# Mutations in a minibinder against a phosphopantetheine-binding protein

The target is a phosphopantetheine-binding protein from Streptosporangiales.

Target sequence: EALCGVFAQVLGLERVGVDDDFFALGGHSLLAIQLVNVIREVIGVEVRIADVFDTPTVAGLAHRIEQGRPSRPALRPMRRGQEDS

Starting binder sequence: SLFKFMNKDMFELLRLIAKIFKKFPKIEGMPEKLRKSFEKLVKKLESGEITEEIFRKGEMSEEDVKTFEKAMNFFDKNPKEFRKKVKEVLKEQ

Structure prediction before any mutation:
């Protein structure tokens, strides 16, 4: 969801769907660099530039971000049970 | 425009393209002059003549910057071919 907003911001569009291809919507190498930077700044995760070229959709990058450490448990990693906001 | 993006992420793109050139030294449709110029750039990356710090400071030669830009433009015109080669580089490998 936040990643859709980042794509839209970088591409100068009102909205981007999870299956929309970054490069089909007008993305190119320089915008891909900007995308990685905005993801880092806004979402707080590192994405490699190669991942953008390898899987250039919101869904694909979101999946890659979760896969970065595939030992993640099936449950959400909640500590301190006071936190869902 | 290009100089505004001389950061670590742009350097990673340069290194990715360099890995593609090392794995696929002959790329269909690429002008021979560009291929030879980029091969020189790859050697500079391998030798340590061009580092991330040198790149971010904008201390690459004008020729090397132009070579990188032309390579990016070439691959931007052939995005499916580029993505295929990226997958091959990431596979191992």
């Amino acid at each position: 969801e936040a990643l859709c907003g980042v794509f839209a911001q970088v591409l100068g569009l009102e909205r981007v769907g999870v299956d929309d291809d970054f490069f089909a919507l007008g993305g190119h190498s320089l915008l891909a660099i900007q995308l990685v930077n905005v993801i880092r700044e806004v979402i707080g995760v590192e994405v490699r530039i190669a991942d953008v070229f390898d899987t250039p959709t919101v869904a694909g990058l979101a999946h890659r971000i979760e896969q970065g450490r595939p030992s993640r448990p099936a449950l959400r990693p909640m500590r301190r049970g006071q936190e869902d906001s | 425009s290009l100089f505004k993006f001389m950061n670590k992420d742009m350097f990673e793109l340069l290194r990715l393209i360099a890995k593609i050139f090392k794995k696929f030294p002959k790329i269909e449709g690429m002008p021979e002059k560009l291929r030879k110029s980029f091969e020189k750039l790859v050697k500079k990356l391998e030798s340590g003549e061009i580092t991330e710090e040198i790149f971010r400071k904008g201390e690459m030669s004008e020729e090397d910057v132009k070579t990188f830009e032309k390579a990016m433009n070439f691959f931007d015109k052939n995005p499916k071919e580029f993505r295929k080669k990226v997958k091959e580089v990431l596979k191992e490998q």

All structures and binding outcomes here are computer predictions, not measurements.

## M10A and K36R

The binder's M10, in helix 1, rests against target I33, while its K36, in helix 2, has no lasting contact with the target. With M10A and K36R, predicted affinity rises, and this variant becomes the working design.

A10 still touches I33, and R36 stays out of the interface. Binder M72 gains contact with target L30, while binder D9 loses its contact with I33. A smaller residue at position 10 may let the surfaces settle together, though neither mutation is tested alone.

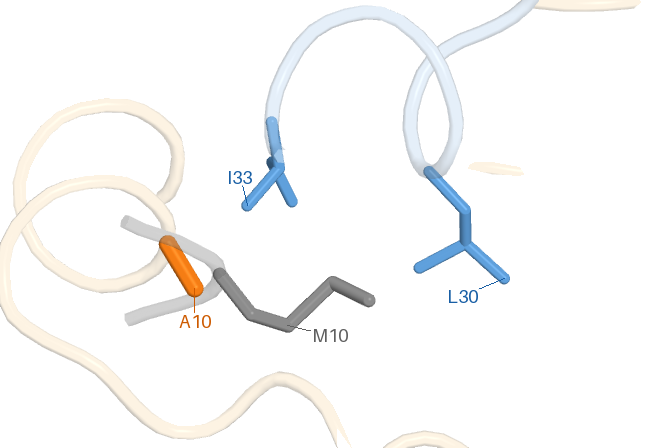
M10A beside target L30 and I33, with the old side chain gray, the new one orange and target residues blue. Here and below, any dashes link polar atoms that lie close in one sampled model; the discussion ignores those that don't recur across predictions.

## K87H

In binder helix 5, K87 forms a salt bridge with target D54 and a hydrogen bond to its backbone. Histidine leaves predicted affinity about the same, so the working design keeps lysine.

H87 gives up the salt bridge but hydrogen-bonds to D54, which suggests that a polar partner can serve here without a full positive charge.

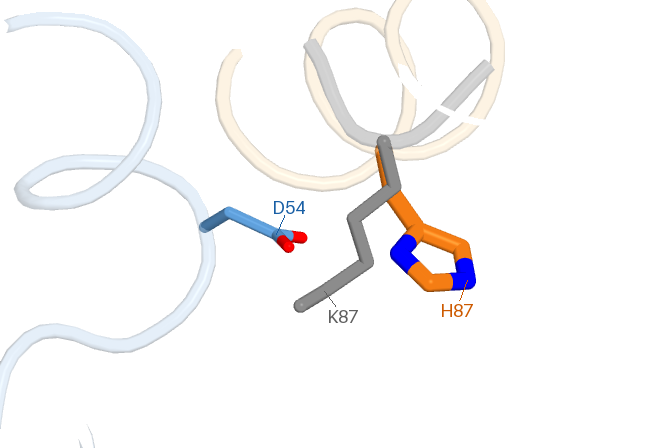
K87H beside target D54.

## N7L and L13W

The binder's loop residue N7 only grazes target I33, whereas L13, in helix 1, nestles among target I33, I49 and F53. Predicted affinity falls sharply with N7L and L13W, and both are dropped.

The variant cannot be placed reliably on the target, so its contacts are unknown. Tryptophan is plausibly too large for the hydrophobic space that leucine fills, although N7L may contribute.

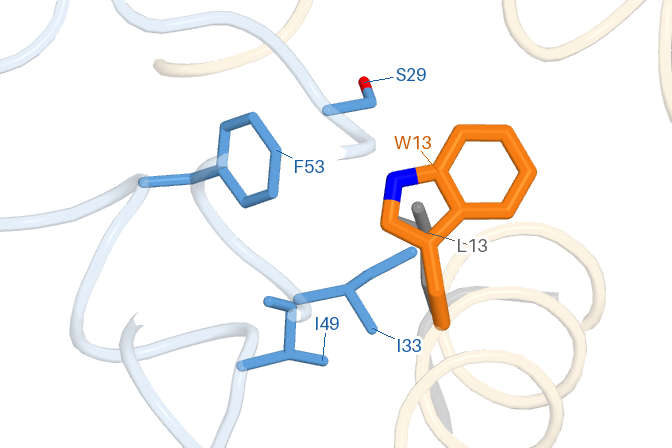
L13W among target S29, I33, I49 and F53.

## D9Q and D76E

Binder D9, in helix 1, touches target V36 and forms a salt bridge with target R40. Binder D76, in helix 4, lies against target H28 and S29, hydrogen-bonding to the serine's side chain and backbone. Changing them to glutamine and glutamate brings a large fall in predicted affinity, and both aspartates stay.

No trustworthy model of the complex emerges. Glutamine removes the charge that pairs with R40, and glutamate extends a closely positioned carboxylate by one carbon. Either change could be costly.

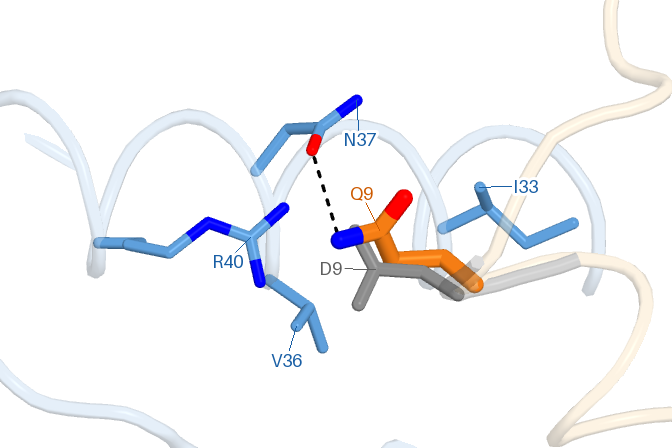
D9Q with target I33, V36, N37 and R40.

## P79M

P79, in binder helix 5, makes no sustained contact with the target. Predicted affinity rises when methionine replaces it, and P79M joins the working design.

M79 reaches target F23 and F53, and binder R83 gains a hydrogen bond to the backbone of F53. The long, flexible, nonpolar side chain probably helps by covering aromatic surface that proline cannot reach.

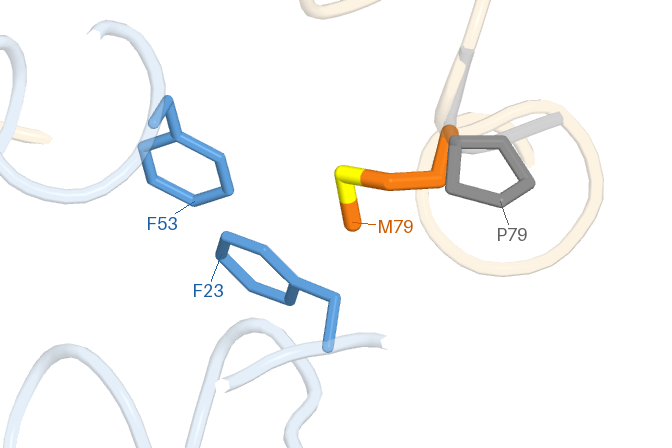
P79M beside target F23 and F53.

## D9W and D76S

Tryptophan replaces binder D9, the partner of target V36 and R40, and serine replaces binder D76, the partner of target H28 and S29. The result is a steep fall in predicted affinity, and neither mutation is kept.

The binding arrangement is too uncertain to read. Tryptophan cannot form the salt bridge to R40, and a short, neutral serine may not reproduce the hydrogen bonds to S29, but their effects cannot be separated.

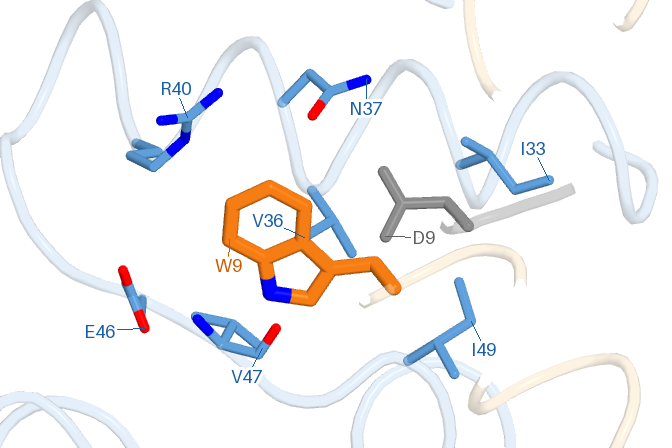
D9W with nearby target residues, including V36, R40 and E46.

## A10M and M79P

Binder A10 touches target I33, and binder M79 covers target F23 and F53. When both revert to their starting residues, predicted affinity falls far below that of the working design, which stands.

M10 still meets I33, but P79 loses the aromatic contacts. Binder D9 also parts from target V36, and binder M72 from target L30. Because this variant retains K36R, that mutation alone appears insufficient to explain the earlier gains.

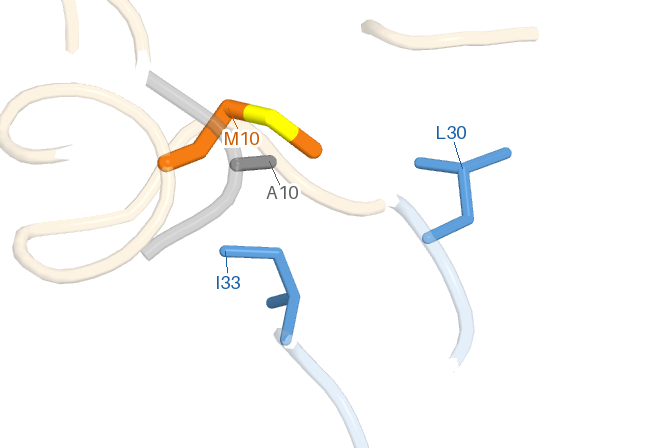
A10M beside target L30 and I33.

## K84R

K84 lies in binder helix 5 without a regular partner on the target. Predicted affinity holds steady with arginine, and the mutation is not adopted.

R84 finds no partner either. Elsewhere, binder R83 gains contact with target F23, and binder F5 loses contact with target Q34. Exchanging one positive side chain for another outside the interface seems to matter little.

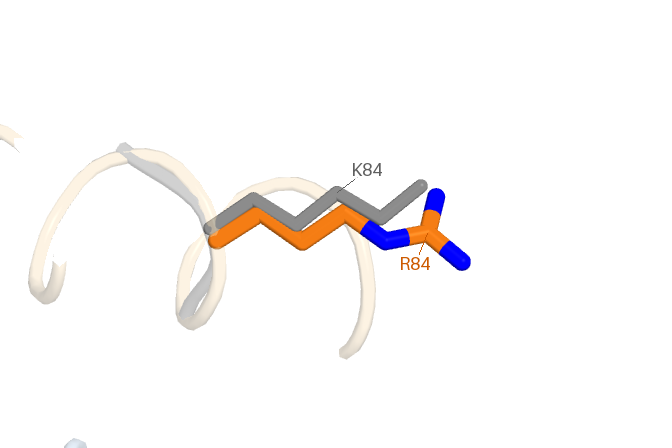
K84R, with no target residue close enough to be drawn.

## F82H and V86Y

In binder helix 5, F82 leans on target F53, and V86 on target A50 and F53. With histidine and tyrosine in their places, predicted affinity falls, so the working design is unchanged.

H82 disengages from the target, and Y86 keeps only F53. Binder L13 gains target S29, but binder A10 and L16 lose their contacts, and R83 loses its backbone hydrogen bond. Added polarity at position 82, added bulk at 86, or both may disturb the fit around F53.

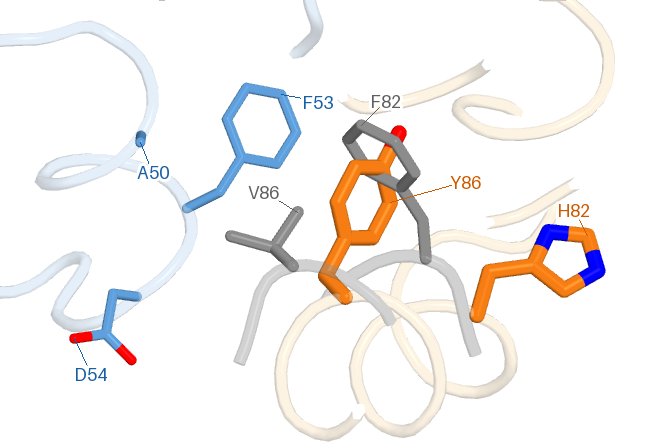
V86Y and F82H with target A50, F53 and D54.

## A10D

The methyl group of binder A10 sits against target I33. Aspartate here, with no other mutation, makes predicted affinity fall sharply, and alanine is retained.

D10 still touches I33, so the likely cost is holding a charge against a nonpolar side chain, partly away from water. Other contacts shift too: binder M72 loses target L30 and binder D76 loses target H28, while binder L2 picks up L30.

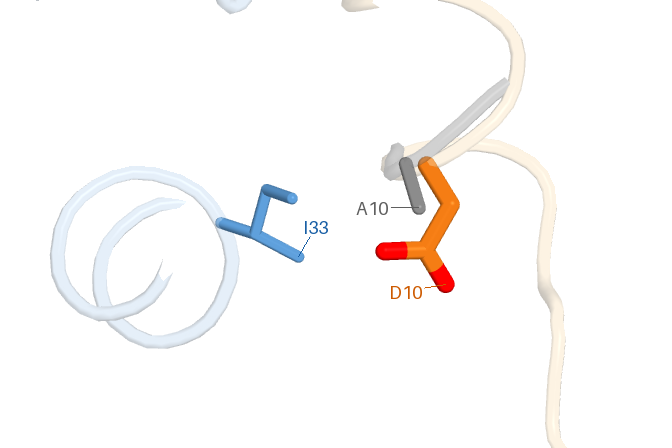
A10D beside target I33.

## D9E and A10L

Both mutations lengthen side chains in binder helix 1, where D9 meets target V36 and R40 and A10 meets target I33. Predicted affinity falls, and the pair is set aside.

E9 keeps its partners and adds I33, which L10 also touches. However, E9 lies near the like charge of target E46, and binder K8 loses its salt bridge to E46. Repulsion, crowding at position 10, or both could account for the loss.

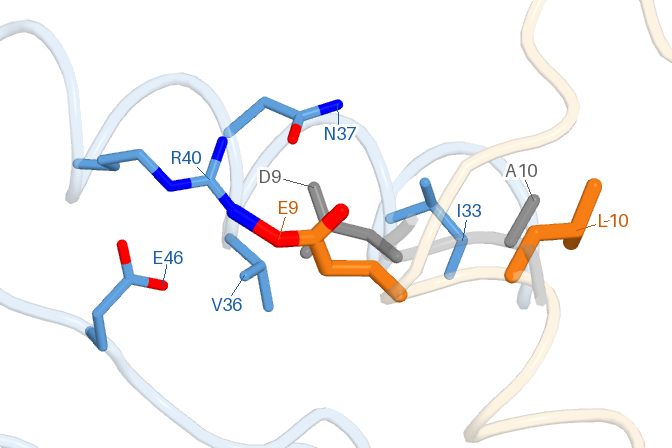
D9E and A10L with target I33, V36, N37, R40 and E46.

## F5S

In the working design, the binder's loop residue F5 touches target Q34. Serine makes little difference to predicted affinity, and F5 remains.

S5 has no persistent target contact, while binder R83 gains target F23. The aromatic ring at position 5 appears dispensable.

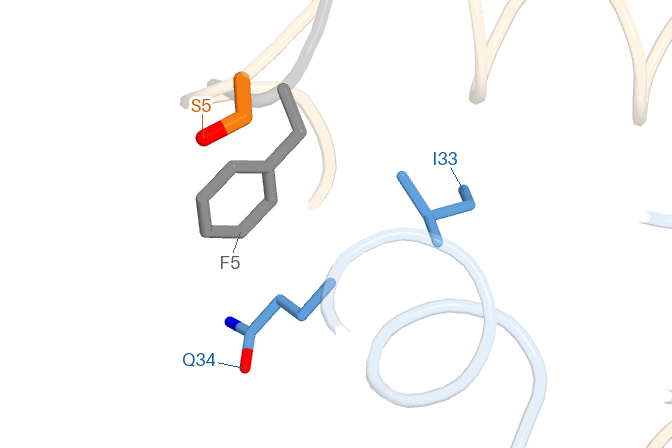
F5S near target I33 and Q34.

## A10S and D76E

Serine replaces binder A10, next to target I33, and glutamate replaces binder D76, next to target H28 and S29. A large fall in predicted affinity follows, and neither is carried forward.

S10 still touches I33. E76 retains H28 and the hydrogen bonds to S29, though it no longer fits closely against that serine. These small contact changes do not explain so large a loss; a strained glutamate or a poorly solvated hydroxyl at position 10 might.

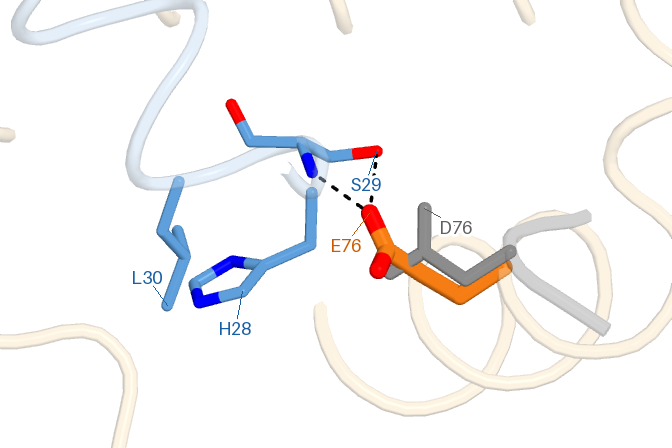
D76E with target H28, S29 and L30.

## F5N and D76Y

Binder F5, which touches target Q34, becomes asparagine, and binder D76, which hydrogen-bonds to target S29, becomes tyrosine. Predicted affinity falls steeply, leaving the working design as it is.

The modelled complex is unreliable. Since position 5 tolerates serine, suspicion rests mainly on D76Y, which puts a bulky neutral ring in place of a compact carboxylate, but this variant does not isolate it.

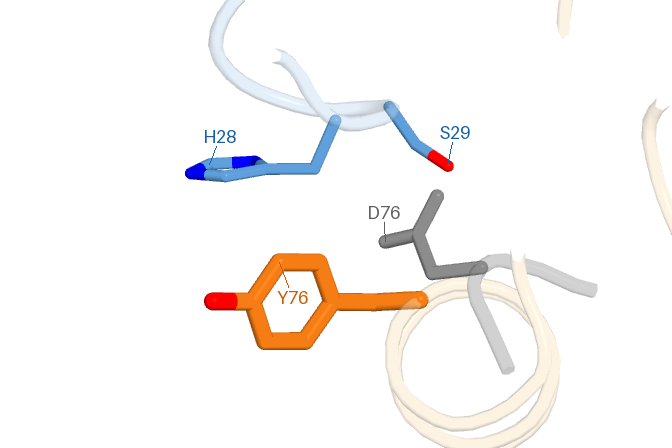
D76Y beside target H28 and S29.

## L16M and R83E

L16, in binder helix 1, touches target A50. R83, in binder helix 5, forms a salt bridge with target D21, lies along target F53 and P56, and hydrogen-bonds to the F53 backbone. Under L16M and R83E, predicted affinity falls a long way, and both are discarded.

M16 keeps A50 and adds F53, whereas E83 loses the arginine's interactions and brings a negative charge near D21. The charge reversal is the likelier cause.

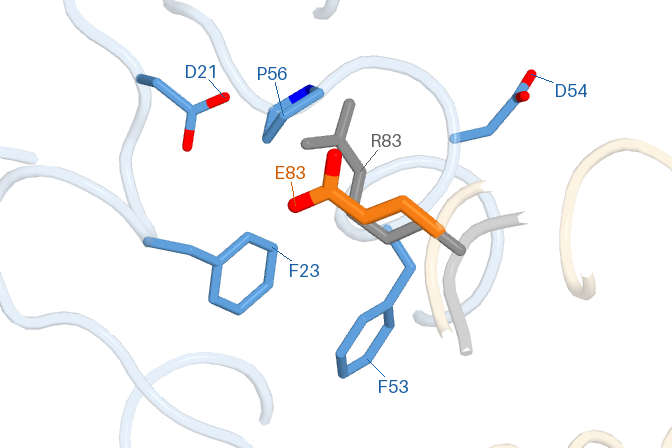
R83E with target D21, F23, F53, D54 and P56.

## R83W and K87R

Tryptophan replaces binder R83, which engages target D21, F53 and P56, and arginine replaces binder K87, which pairs with target D54. The fall in predicted affinity is large, so R83 and K87 stay.

R87 preserves the lysine's interactions. W83 touches only F53, and binder A10 loses target I33. This points toward position 83, where nonpolar contact apparently cannot replace arginine's salt bridge and hydrogen bond.

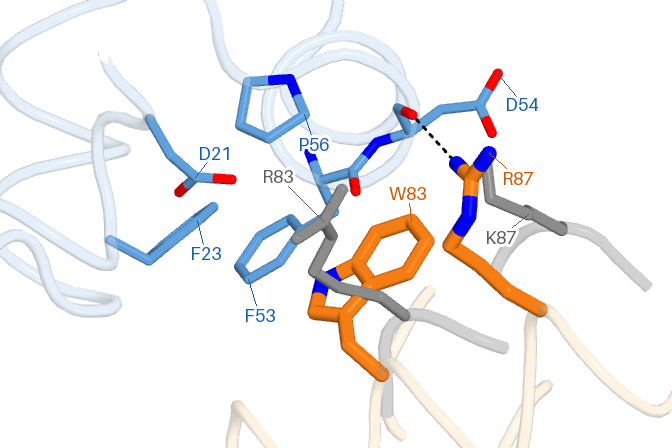
R83W and K87R with target D21, F23, F53, D54 and P56.

## F5Y and V42A

Binder F5 contacts target Q34, while V42, in binder helix 2, has no stable target contact. With tyrosine and alanine, predicted affinity is essentially unchanged, and neither is adopted.

Y5 lies against target L30 instead, and A42 remains uninvolved. Position 5 again seems permissive.

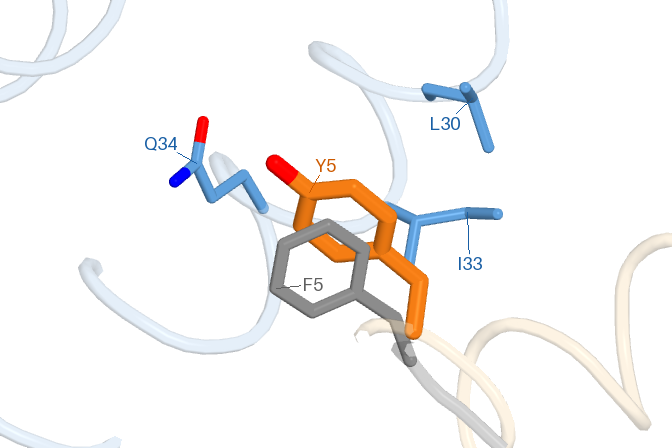
F5Y near target L30, I33 and Q34.

## E92D and Q93E

At the binder's C-terminus, E92 in helix 5 has no consistent target contact, and the loop residue Q93 just brushes target R48. Predicted affinity rises with E92D and Q93E, and both enter the working design.

E93 forms a salt bridge with R48, D92 stays unpaired with the target, and binder R83 gains target F23. The new charge pair is the most plausible reason, although the mutations are only tested together.

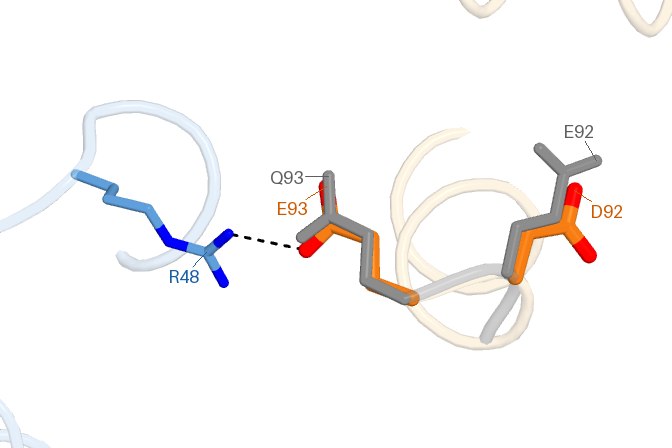
Q93E and E92D near target R48.

## The final design and what the target favors

The best design combines M10A, K36R, P79M, E92D and Q93E. Its predicted affinity is far above that of the starting binder, and its interface is modelled with confidence.

Final binder sequence: SLFKFMNKDAFELLRLIAKIFKKFPKIEGMPEKLRRSFEKLVKKLESGEITEEIFRKGEMSEEDVKTFEKAMNFFDKNMKEFRKKVKEVLKDE

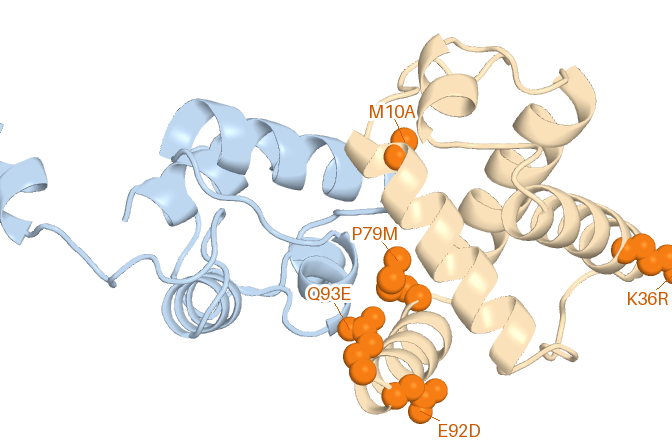
The final complex, with the target pale blue, the binder pale orange and side chains that differ from the start as orange spheres.

The predictions favor a closely fitted nonpolar surface around target F53 and its neighbors F23, I49 and A50, supplied by binder L13, L16, M79, F82, V86 and L90. Methionine at 79 is the one gain traced to a single mutation. Opposite target I33, they favor a small nonpolar residue, alanine, at binder position 10.

Around this surface, they favor matched polar partners: binder D76 for target S29, D9 for target R40, R83 for target D21, and probably E93 for target R48. Binder position 87 accepts lysine or histidine opposite target D54, while positions 5, 42 and 84 tolerate the changes tried.

The predictions argue most directly against a negative charge at binder position 10. Paired mutations also suggest avoiding large rings at 13 and 86, a polar residue at 82, and the replacement of D9, D76 or R83, even by a change as modest as aspartate to glutamate.